# Mutating a nanobody against a DUF4176 protein

The target was a bacterial DUF4176 domain-containing protein.

Target sequence: MKFLAIGSIVKLKKGEHLLMITSRLPLYNNEGNIGYFEYLACLYPEGFSEKESFFFNHDDIEEILFEGFESSQENDFQKHIEEVLPSIKYPRLTIL

Starting nanobody, numbered sequentially: EVQLLESGGGLVQPGGSLRLSCAASGRTSSIDIMAWFRQAPGKERELVSEINSGGKLKYADSVKGRFTISRDNSKNTLYLQMNSLKPEDTAVYYCNARVWTDSALIVYWGQGTLVTVSS

Structure prediction before any mutation:
Amino acid sequence: MKFLAIGSIVKLKKGEHLLMITSRLPLYNNEGNIGYFEYLACLYPEGFSEKESFFFNHDDIEEILFEGFESSQENDFQKHIEEVLPSIKYPRLTIL
Amino acid sequence: EVQLLESGGGLVQPGGSLRLSCAASGRTSSIDIMAWFRQAPGKERELVSEINSGGKLKYADSVKGRFTISRDNSKNTLYLQMNSLKPEDTAVYYCNARVWTDSALIVYWGQGTLVTVSS
Repeated sequence: MKFLAIGSIVKLKKGEHLLMITSRLPLYNNEGNIGYFEYLACLYPEGFSEKESFFFNHDDIEEILFEGFESSQENDFQKHIEEVLPSIKYPRLTIL
Repeated sequence: EVQLLESGGGLVQPGGSLRLSCAASGRTSSIDIMAWFRQAPGKERELVSEINSGGKLKYADSVKGRFTISRDNSKNTLYLQMNSLKPEDTAVYYCNARVWTDSALIVYWGQGTLVTVSS
């Protein structure tokens, strides 16, 4: 599965705001039960805020408005993710 | 969106009490869990207590019997009553809210309020 690059701008299903992706495979501690989401994002165009963070998965995205910078470093990072994801010990969390 | 504003921190002697407040504004009806976290210098932020929409409570072992979380839904305000305070309770206390929407988990934090327990 190919992940969106950081800096990608998306709109979520039933979402009201544009979001900019800032991390891939963030961990979240859900009341002691550690899992991961595929993405962490902030509001676009406001940018990063310590006061508000958005966690979601690729299937929660309705529209991709802009894809972030695809460098050789990004491609190497994507390959690393593909190699480690099958052995990740934490479950994927879902939005229901 | 949700905004969280903490108040009630200050300097208190060991054995004393403080009551923290967190006023929530914005789309507060969507909040699933409200919580207090704290972070002492050089330590990771840790859960102190939380309350979900059904009224279920959780407390860290280190504060059980001394701290009481409560929520006034009519004022959209979360409280933490802190009794029998100890120097190890010294930290910045953060209000936290979690919203599970149809498409995302949104995590909100306040700016924090400092509690210092010292003689």

All structures and binding outcomes here were computed from models, not measured.

## Isoleucine in place of Leu57

The binder's Leu57, in CDR2, had no stable target contact. Carrying isoleucine there, the nanobody was predicted to bind about as well as the starting design, which was retained. Isoleucine made no stable contact either, probably explaining the tie, although binder Gln111 now met target Lys51.

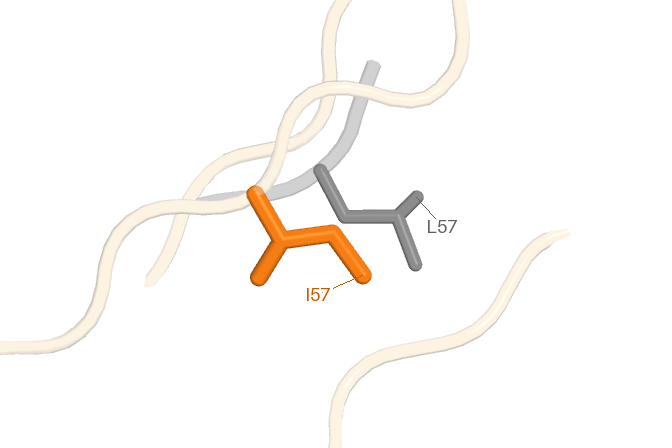
Isoleucine (orange) in place of Leu57 (gray), with no target residue (blue in other close-ups) near enough to draw. In every panel, a dashed line is a polar contact in that particular model; the text goes by what most predictions agree on, which may be fewer bonds.

## Lysine in place of Arg27, aspartate in place of Val107

Arg27 in CDR1 formed a salt bridge with target Glu16; Val107 in CDR3 touched target Phe55 and shared a backbone hydrogen bond with target Ser53. In the model, this candidate looked like a worse binder than the starting design. Lys27 made no stable contact, while Asp107 kept the backbone bond but left Phe55 to hydrogen-bond with target Tyr28. Charge may have suited this aromatic patch poorly, though the mutations were not separated.

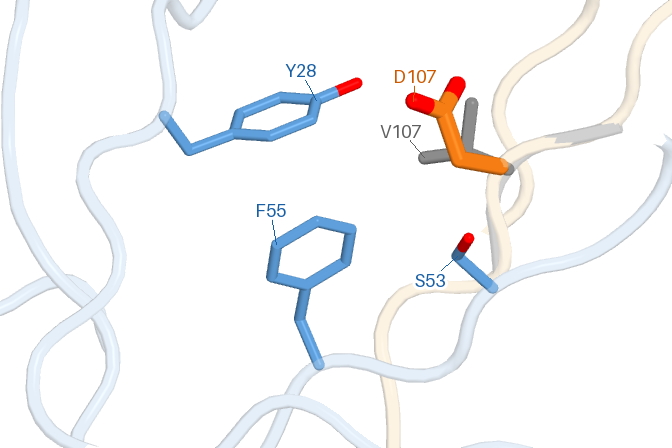
Aspartate in place of Val107, beside target Tyr28, Ser53 and Phe55.

## Asparagine in place of Asp32, valine in place of Leu105

Asp32 in CDR1 had no stable contact. Leu105 in CDR3 lay against target Tyr28, Phe37 and Phe55, bonding backbone to backbone with the last. Against the target, this candidate was predicted to outperform the starting design, and both mutations were carried forward.

Asn32 remained unengaged, and Val105 lost only the Phe55 packing. Binder Trp100 gained target Tyr28 and Asn30, and binder Asn52 hydrogen-bonded to target Glu31. The smaller valine may have made room for Trp100, but neither mutation could be credited alone.

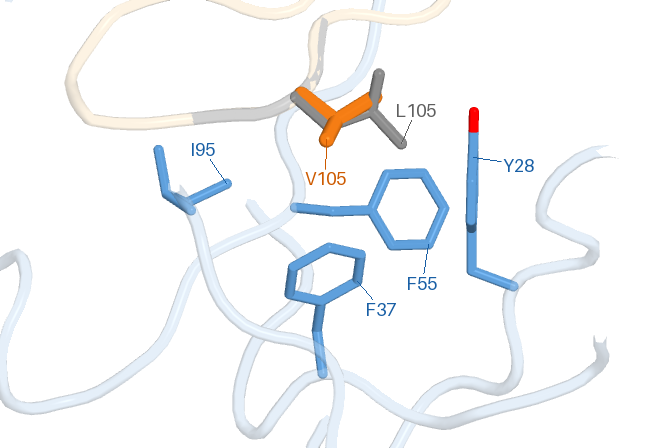
Valine in place of Leu105, among target Tyr28, Phe37, Phe55 and Ile95.

## Tyrosine in place of Ser103

Ser103 in CDR3 touched target Leu12 and hydrogen-bonded to the backbone of target Lys13. Carrying tyrosine, the nanobody was predicted to bind more weakly than the best design so far. Tyr103 rested against target Leu12, Lys14 and Gly15 without that bond, suggesting that bulk could not replace a small, well-placed hydroxyl.

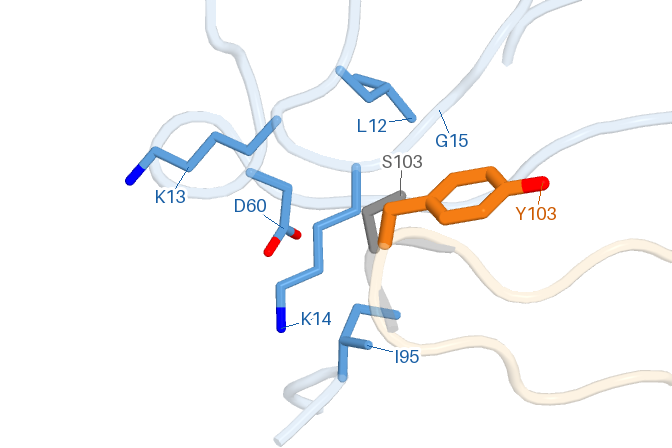
Tyrosine in place of Ser103, near target Leu12 through Gly15.

## Arginine in place of Lys58

Lys58 in CDR2 only grazed target Glu31 and Gly32. The modelled arginine variant looked like a better binder than the best design so far and replaced it. Arg58 settled against Glu31, perhaps because its broad, positive tip reached the acidic residue more easily, although no salt bridge appeared.

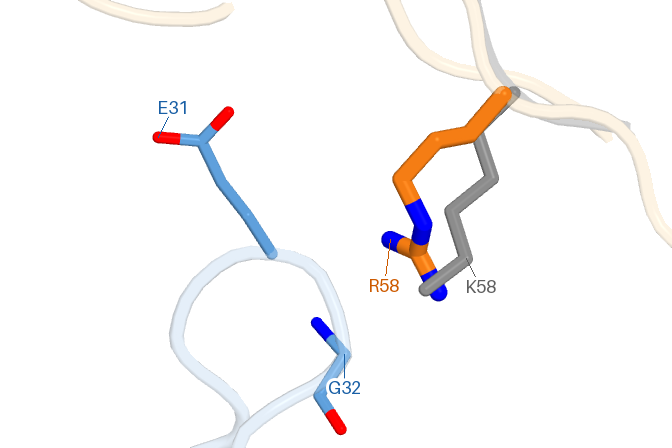
Arginine in place of Lys58, beside target Glu31 and Gly32.

## Tryptophan in place of Val105, alanine in place of Val107

Together these valines bonded to the target backbone at Phe55 and Ser53 and covered its Tyr28, Phe37 and Phe55. Against the target, the candidate was predicted to perform far worse than the best design so far. No reliable pose emerged. Crowding at 105 and lost packing at 107 were both possible causes.

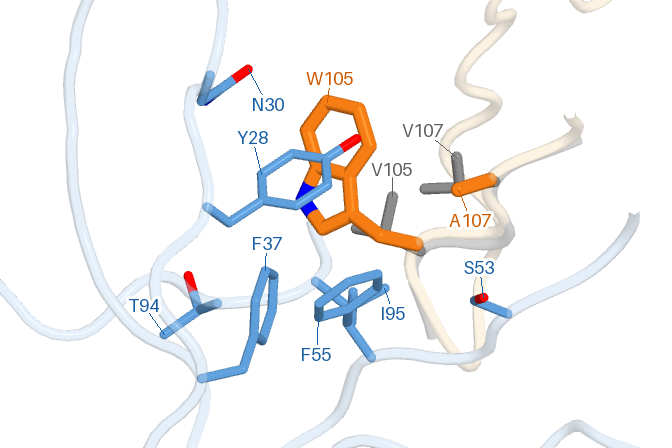
Tryptophan in place of Val105 and alanine in place of Val107, with target Tyr28, Phe37, Ser53 and Phe55.

## Methionine in place of Val107

Val107 contacted target Phe55 and the Ser53 backbone. Carrying methionine, the nanobody was predicted to bind much like the best design so far, so valine stayed. Met107 kept both contacts and added target Tyr28, to which binder Trp100 now hydrogen-bonded, while binder Arg27 lost its salt bridge. The site apparently tolerated a longer hydrophobic chain.

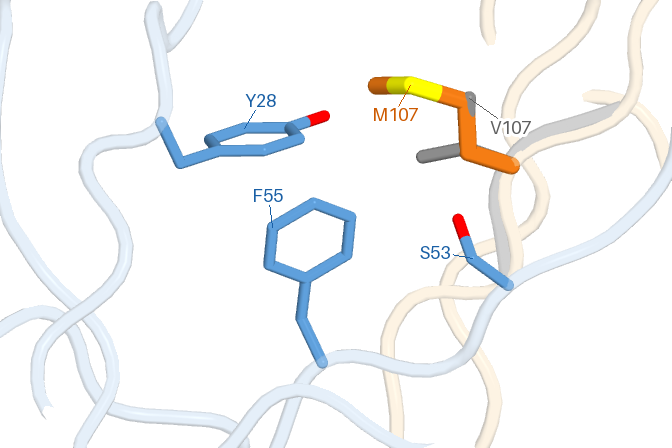
Methionine in place of Val107, beside target Tyr28, Ser53 and Phe55.

## Serine in place of Ile33, proline in place of Val105

Ile33 in CDR1 leaned on target Glu31; Val105 met target Tyr28, Phe37 and the Phe55 backbone. In the prediction, this variant looked like a far worse binder than the best design so far. It could not be placed confidently on the target. Proline lacks an amide hydrogen and may have broken the backbone pairing, though serine could also have contributed.

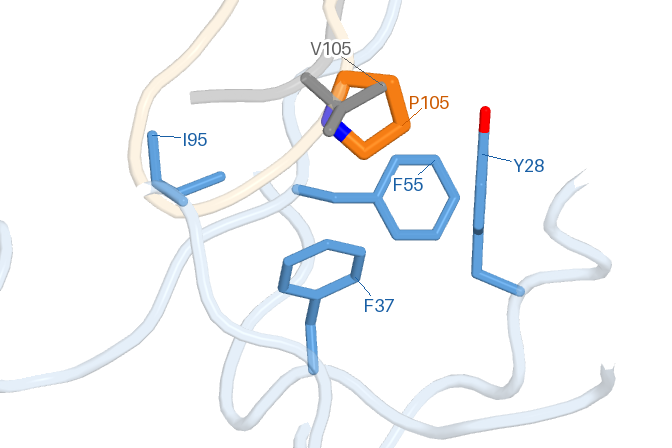
Proline in place of Val105, overlaid on the earlier pose near target Tyr28, Phe37 and Phe55.

## Histidine in place of Arg27, lysine in place of Ile33

Arg27 paired with target Glu16, and Ile33 touched target Glu31. The candidate's computed performance fell far below that of the best design so far. His27 made no stable contact. Lys33 gained a salt bridge to Glu31, and binder Tyr108 a hydrogen bond to target Glu52, but binder Asn52 lost Glu31 and Trp100 lost target Phe37. Lysine may have displaced a useful neighbour, although its effect was not isolated.

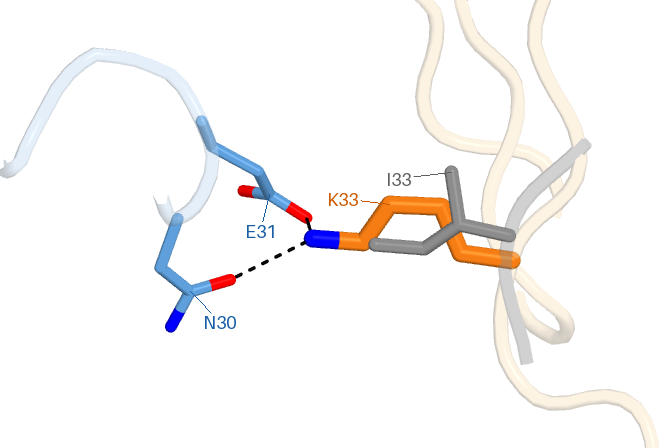
Lysine in place of Ile33, beside target Asn30 and Glu31.

## Tryptophan in place of Tyr108

Tyr108 in CDR3 lay against target Glu52. Carrying tryptophan, the nanobody was predicted to bind far more weakly than the best design so far. Trp108 still touched Glu52, while binder Trp100 lost target Asn30. These contacts did not explain so large a drop.

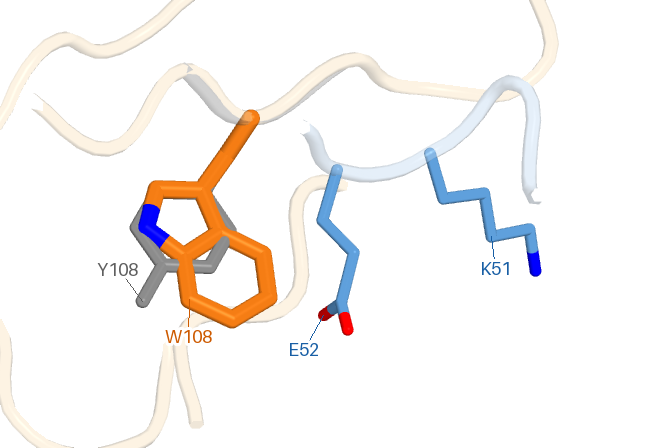
Tryptophan in place of Tyr108, beside target Lys51 and Glu52.

## Serine in place of Arg27

Arg27 supplied the salt bridge to target Glu16. The modelled serine variant looked like neither a better nor a worse binder than the best design so far, so arginine stayed. Ser27 had no lasting contact, suggesting that the bridge was dispensable and its loss alone had not caused the earlier setbacks.

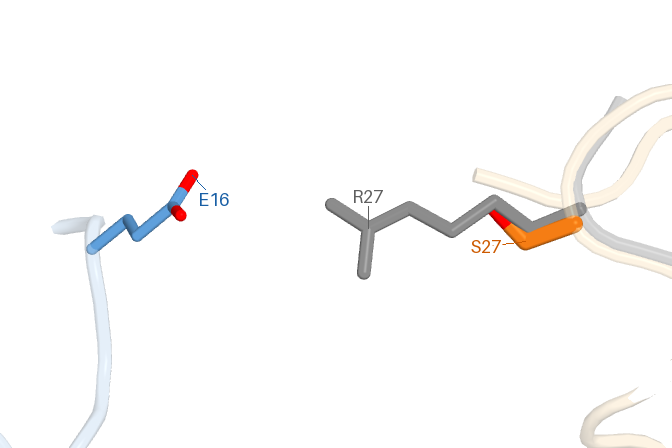
Serine in place of Arg27, near target Glu16.

## Isoleucine in place of Thr101

Thr101 in CDR3 just brushed target Ile95. Against the target, the isoleucine variant was predicted to perform worse than the best design so far. Ile101 met target Lys14, binder Ala104 met target Phe56, and binder Ser103 bonded to target Asp60. However, binder Asp102 neared that like charge, and Trp100 left target Tyr28, Asn30 and Phe37. The loop had probably shifted unfavorably.

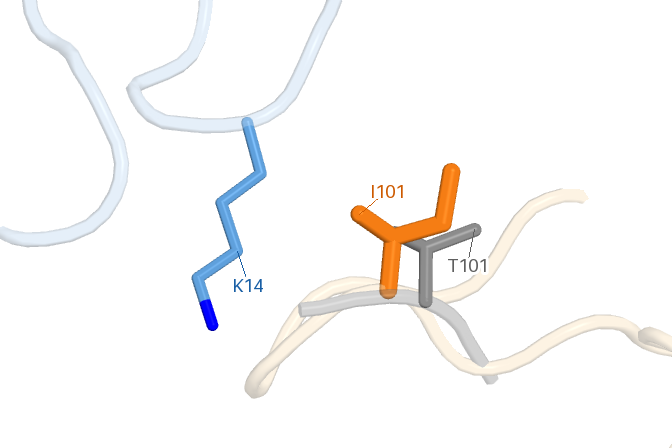
Isoleucine in place of Thr101, beside target Lys14.

## Methionine in place of Thr101

Thr101 had only its glancing contact with target Ile95. Carrying methionine, the nanobody was expected to bind more weakly than the best design so far. Met101 found no stable partner. Despite new hydrogen bonds from binder Ser103 and Tyr108, Trp100 lost target Tyr28, Arg27 lost its bridge, and Asp102 moved its packing from target Lys14 to Gly15. Threonine seemed to help shape the loop.

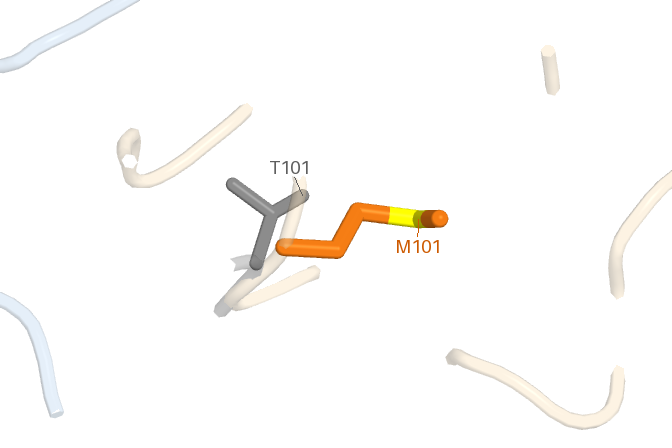
Methionine in place of Thr101, with no target residue near enough to draw.

## Aspartate in place of both Asn52 and Ser103

Asn52 in CDR2 hydrogen-bonded to target Glu31; Ser103 met target Leu12 and the Lys13 backbone. In the model, this variant looked like a far worse binder than the best design so far. Asp103 bonded to the target backbone from Lys13 to Gly15, but Asp52 put negative charge beside Glu31. Repulsion there, or the cost of burying Asp103, may have outweighed those bonds.

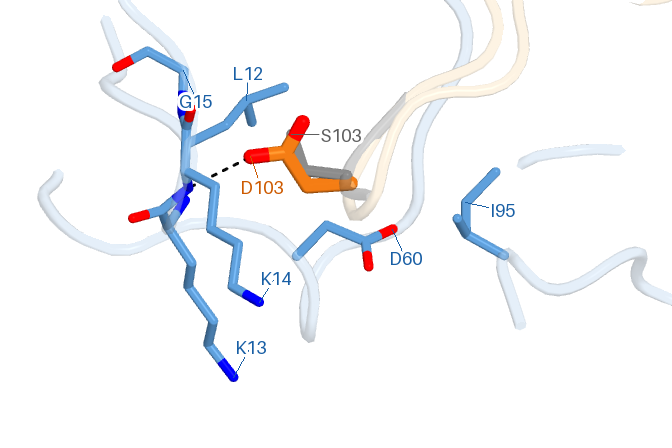
Aspartate in place of Ser103, near target Leu12 through Gly15 and Asp60.

## Glycine in place of Ser103, serine in place of Ala104

Ser103 engaged target Leu12 and Lys13, while Ala104 skimmed hydrophobic target residues including Phe56. This candidate's predicted performance was worse than that of the best design so far. Gly103 bonded to the backbone of target Ile95 and Ser104 met Phe56, while binder Trp100 left target Tyr28, Asn30 and Phe37. The pair may have let CDR3 slip out of position.

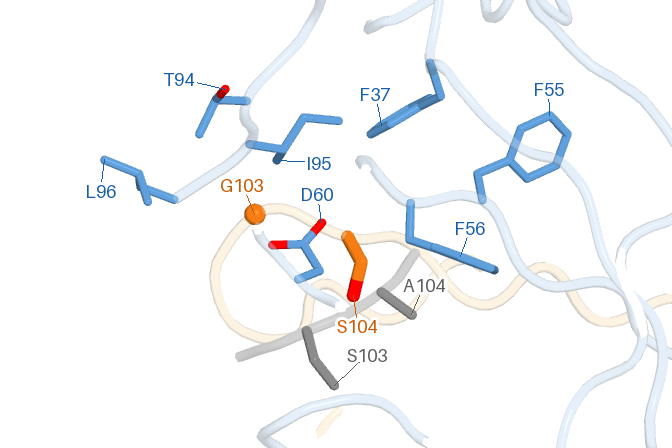
Glycine in place of Ser103 and serine in place of Ala104, near target Phe56 and Ile95, with the old binder overlaid on the new pose.

## Asparagine in place of Arg58, alanine in place of Ser103

Arg58 rested on target Glu31, and Ser103 bonded to target Lys13. Carrying both mutations, the nanobody was predicted to bind far more weakly than the best design so far. Asn58 scarcely reached Glu31, and Ala103 touched target Leu12 and Lys14 without the hydrogen bond. Both losses may have mattered, despite new packing of binder Trp109 against target Glu50 and Lys51.

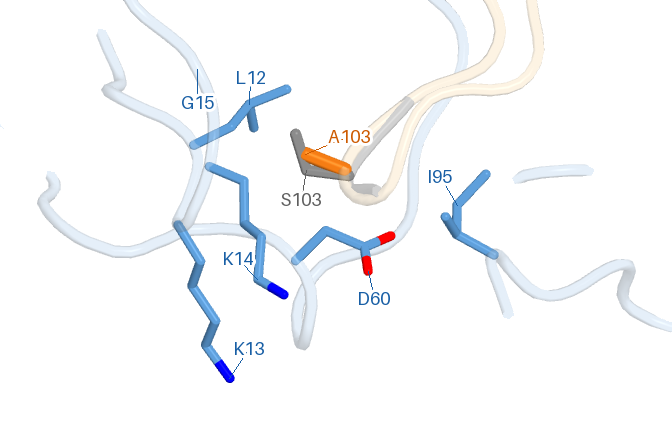
Alanine in place of Ser103, near target Leu12, Lys13 and Lys14.

## Serine in place of Thr101, alanine in place of Ser103

Thr101 grazed target Ile95, and Ser103 held the target's Lys13 backbone. The modelled variant looked like a worse binder than the best design so far. Ser101 still grazed Ile95, and Ala103 again met target Leu12 and Lys14 without bonding. Binder Trp100 lost Ile95, and Arg27 its bridge. The missing hydroxyl or an altered loop could have been responsible.

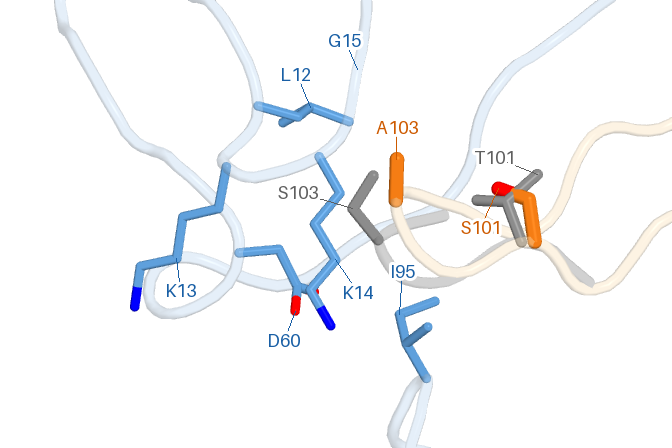
Serine in place of Thr101 and alanine in place of Ser103, near target Leu12, Lys14 and Ile95.

## The resulting design

The best design overall carried asparagine in place of Asp32, arginine in place of Lys58 and valine in place of Leu105. It was predicted to bind far better than the start, with a confidently modelled interface.

Final sequence: EVQLLESGGGLVQPGGSLRLSCAASGRTSSINIMAWFRQAPGKERELVSEINSGGKLRYADSVKGRFTISRDNSKNTLYLQMNSLKPEDTAVYYCNARVWTDSAVIVYWGQGTLVTVSS

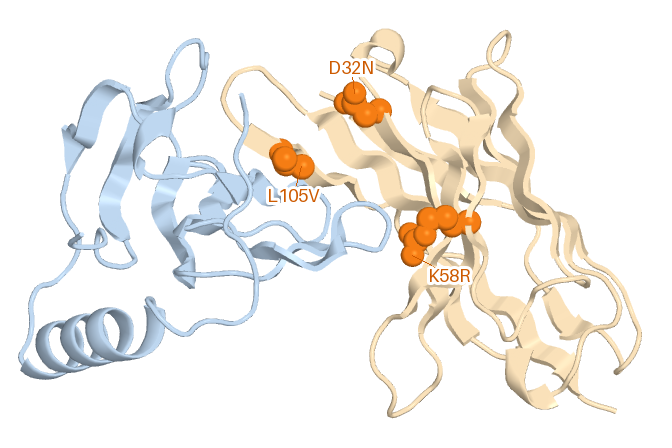
The final complex, with the target pale blue, the binder pale orange and the mutated side chains as orange spheres.

The predictions favored an interface carried by CDR3, with binder Val105, Val107 and framework Trp109 bonding to the target backbone at Phe55, Ser53 and Lys51. They favored a compact hydrophobic residue at binder position 105, valine or methionine at 107, and Trp100 seated against target Tyr28, Asn30, Phe37 and Ile95. Binder Thr101, Ser103 and Tyr108 were best left alone. Binder Asp102 and Ile106, which met target Lys14 and Phe54, went untested.

Around target Glu31, the preferred binder residues were hydrophobic Ile33, neutral Asn52 and long, positive Arg58, whereas the Arg27 salt bridge appeared optional. The predictions disfavored mutations that unseated Trp100. On the less certain evidence of paired mutations, they also disfavored tryptophan or proline at 105, lysine at 33 and aspartate at 52 or 107.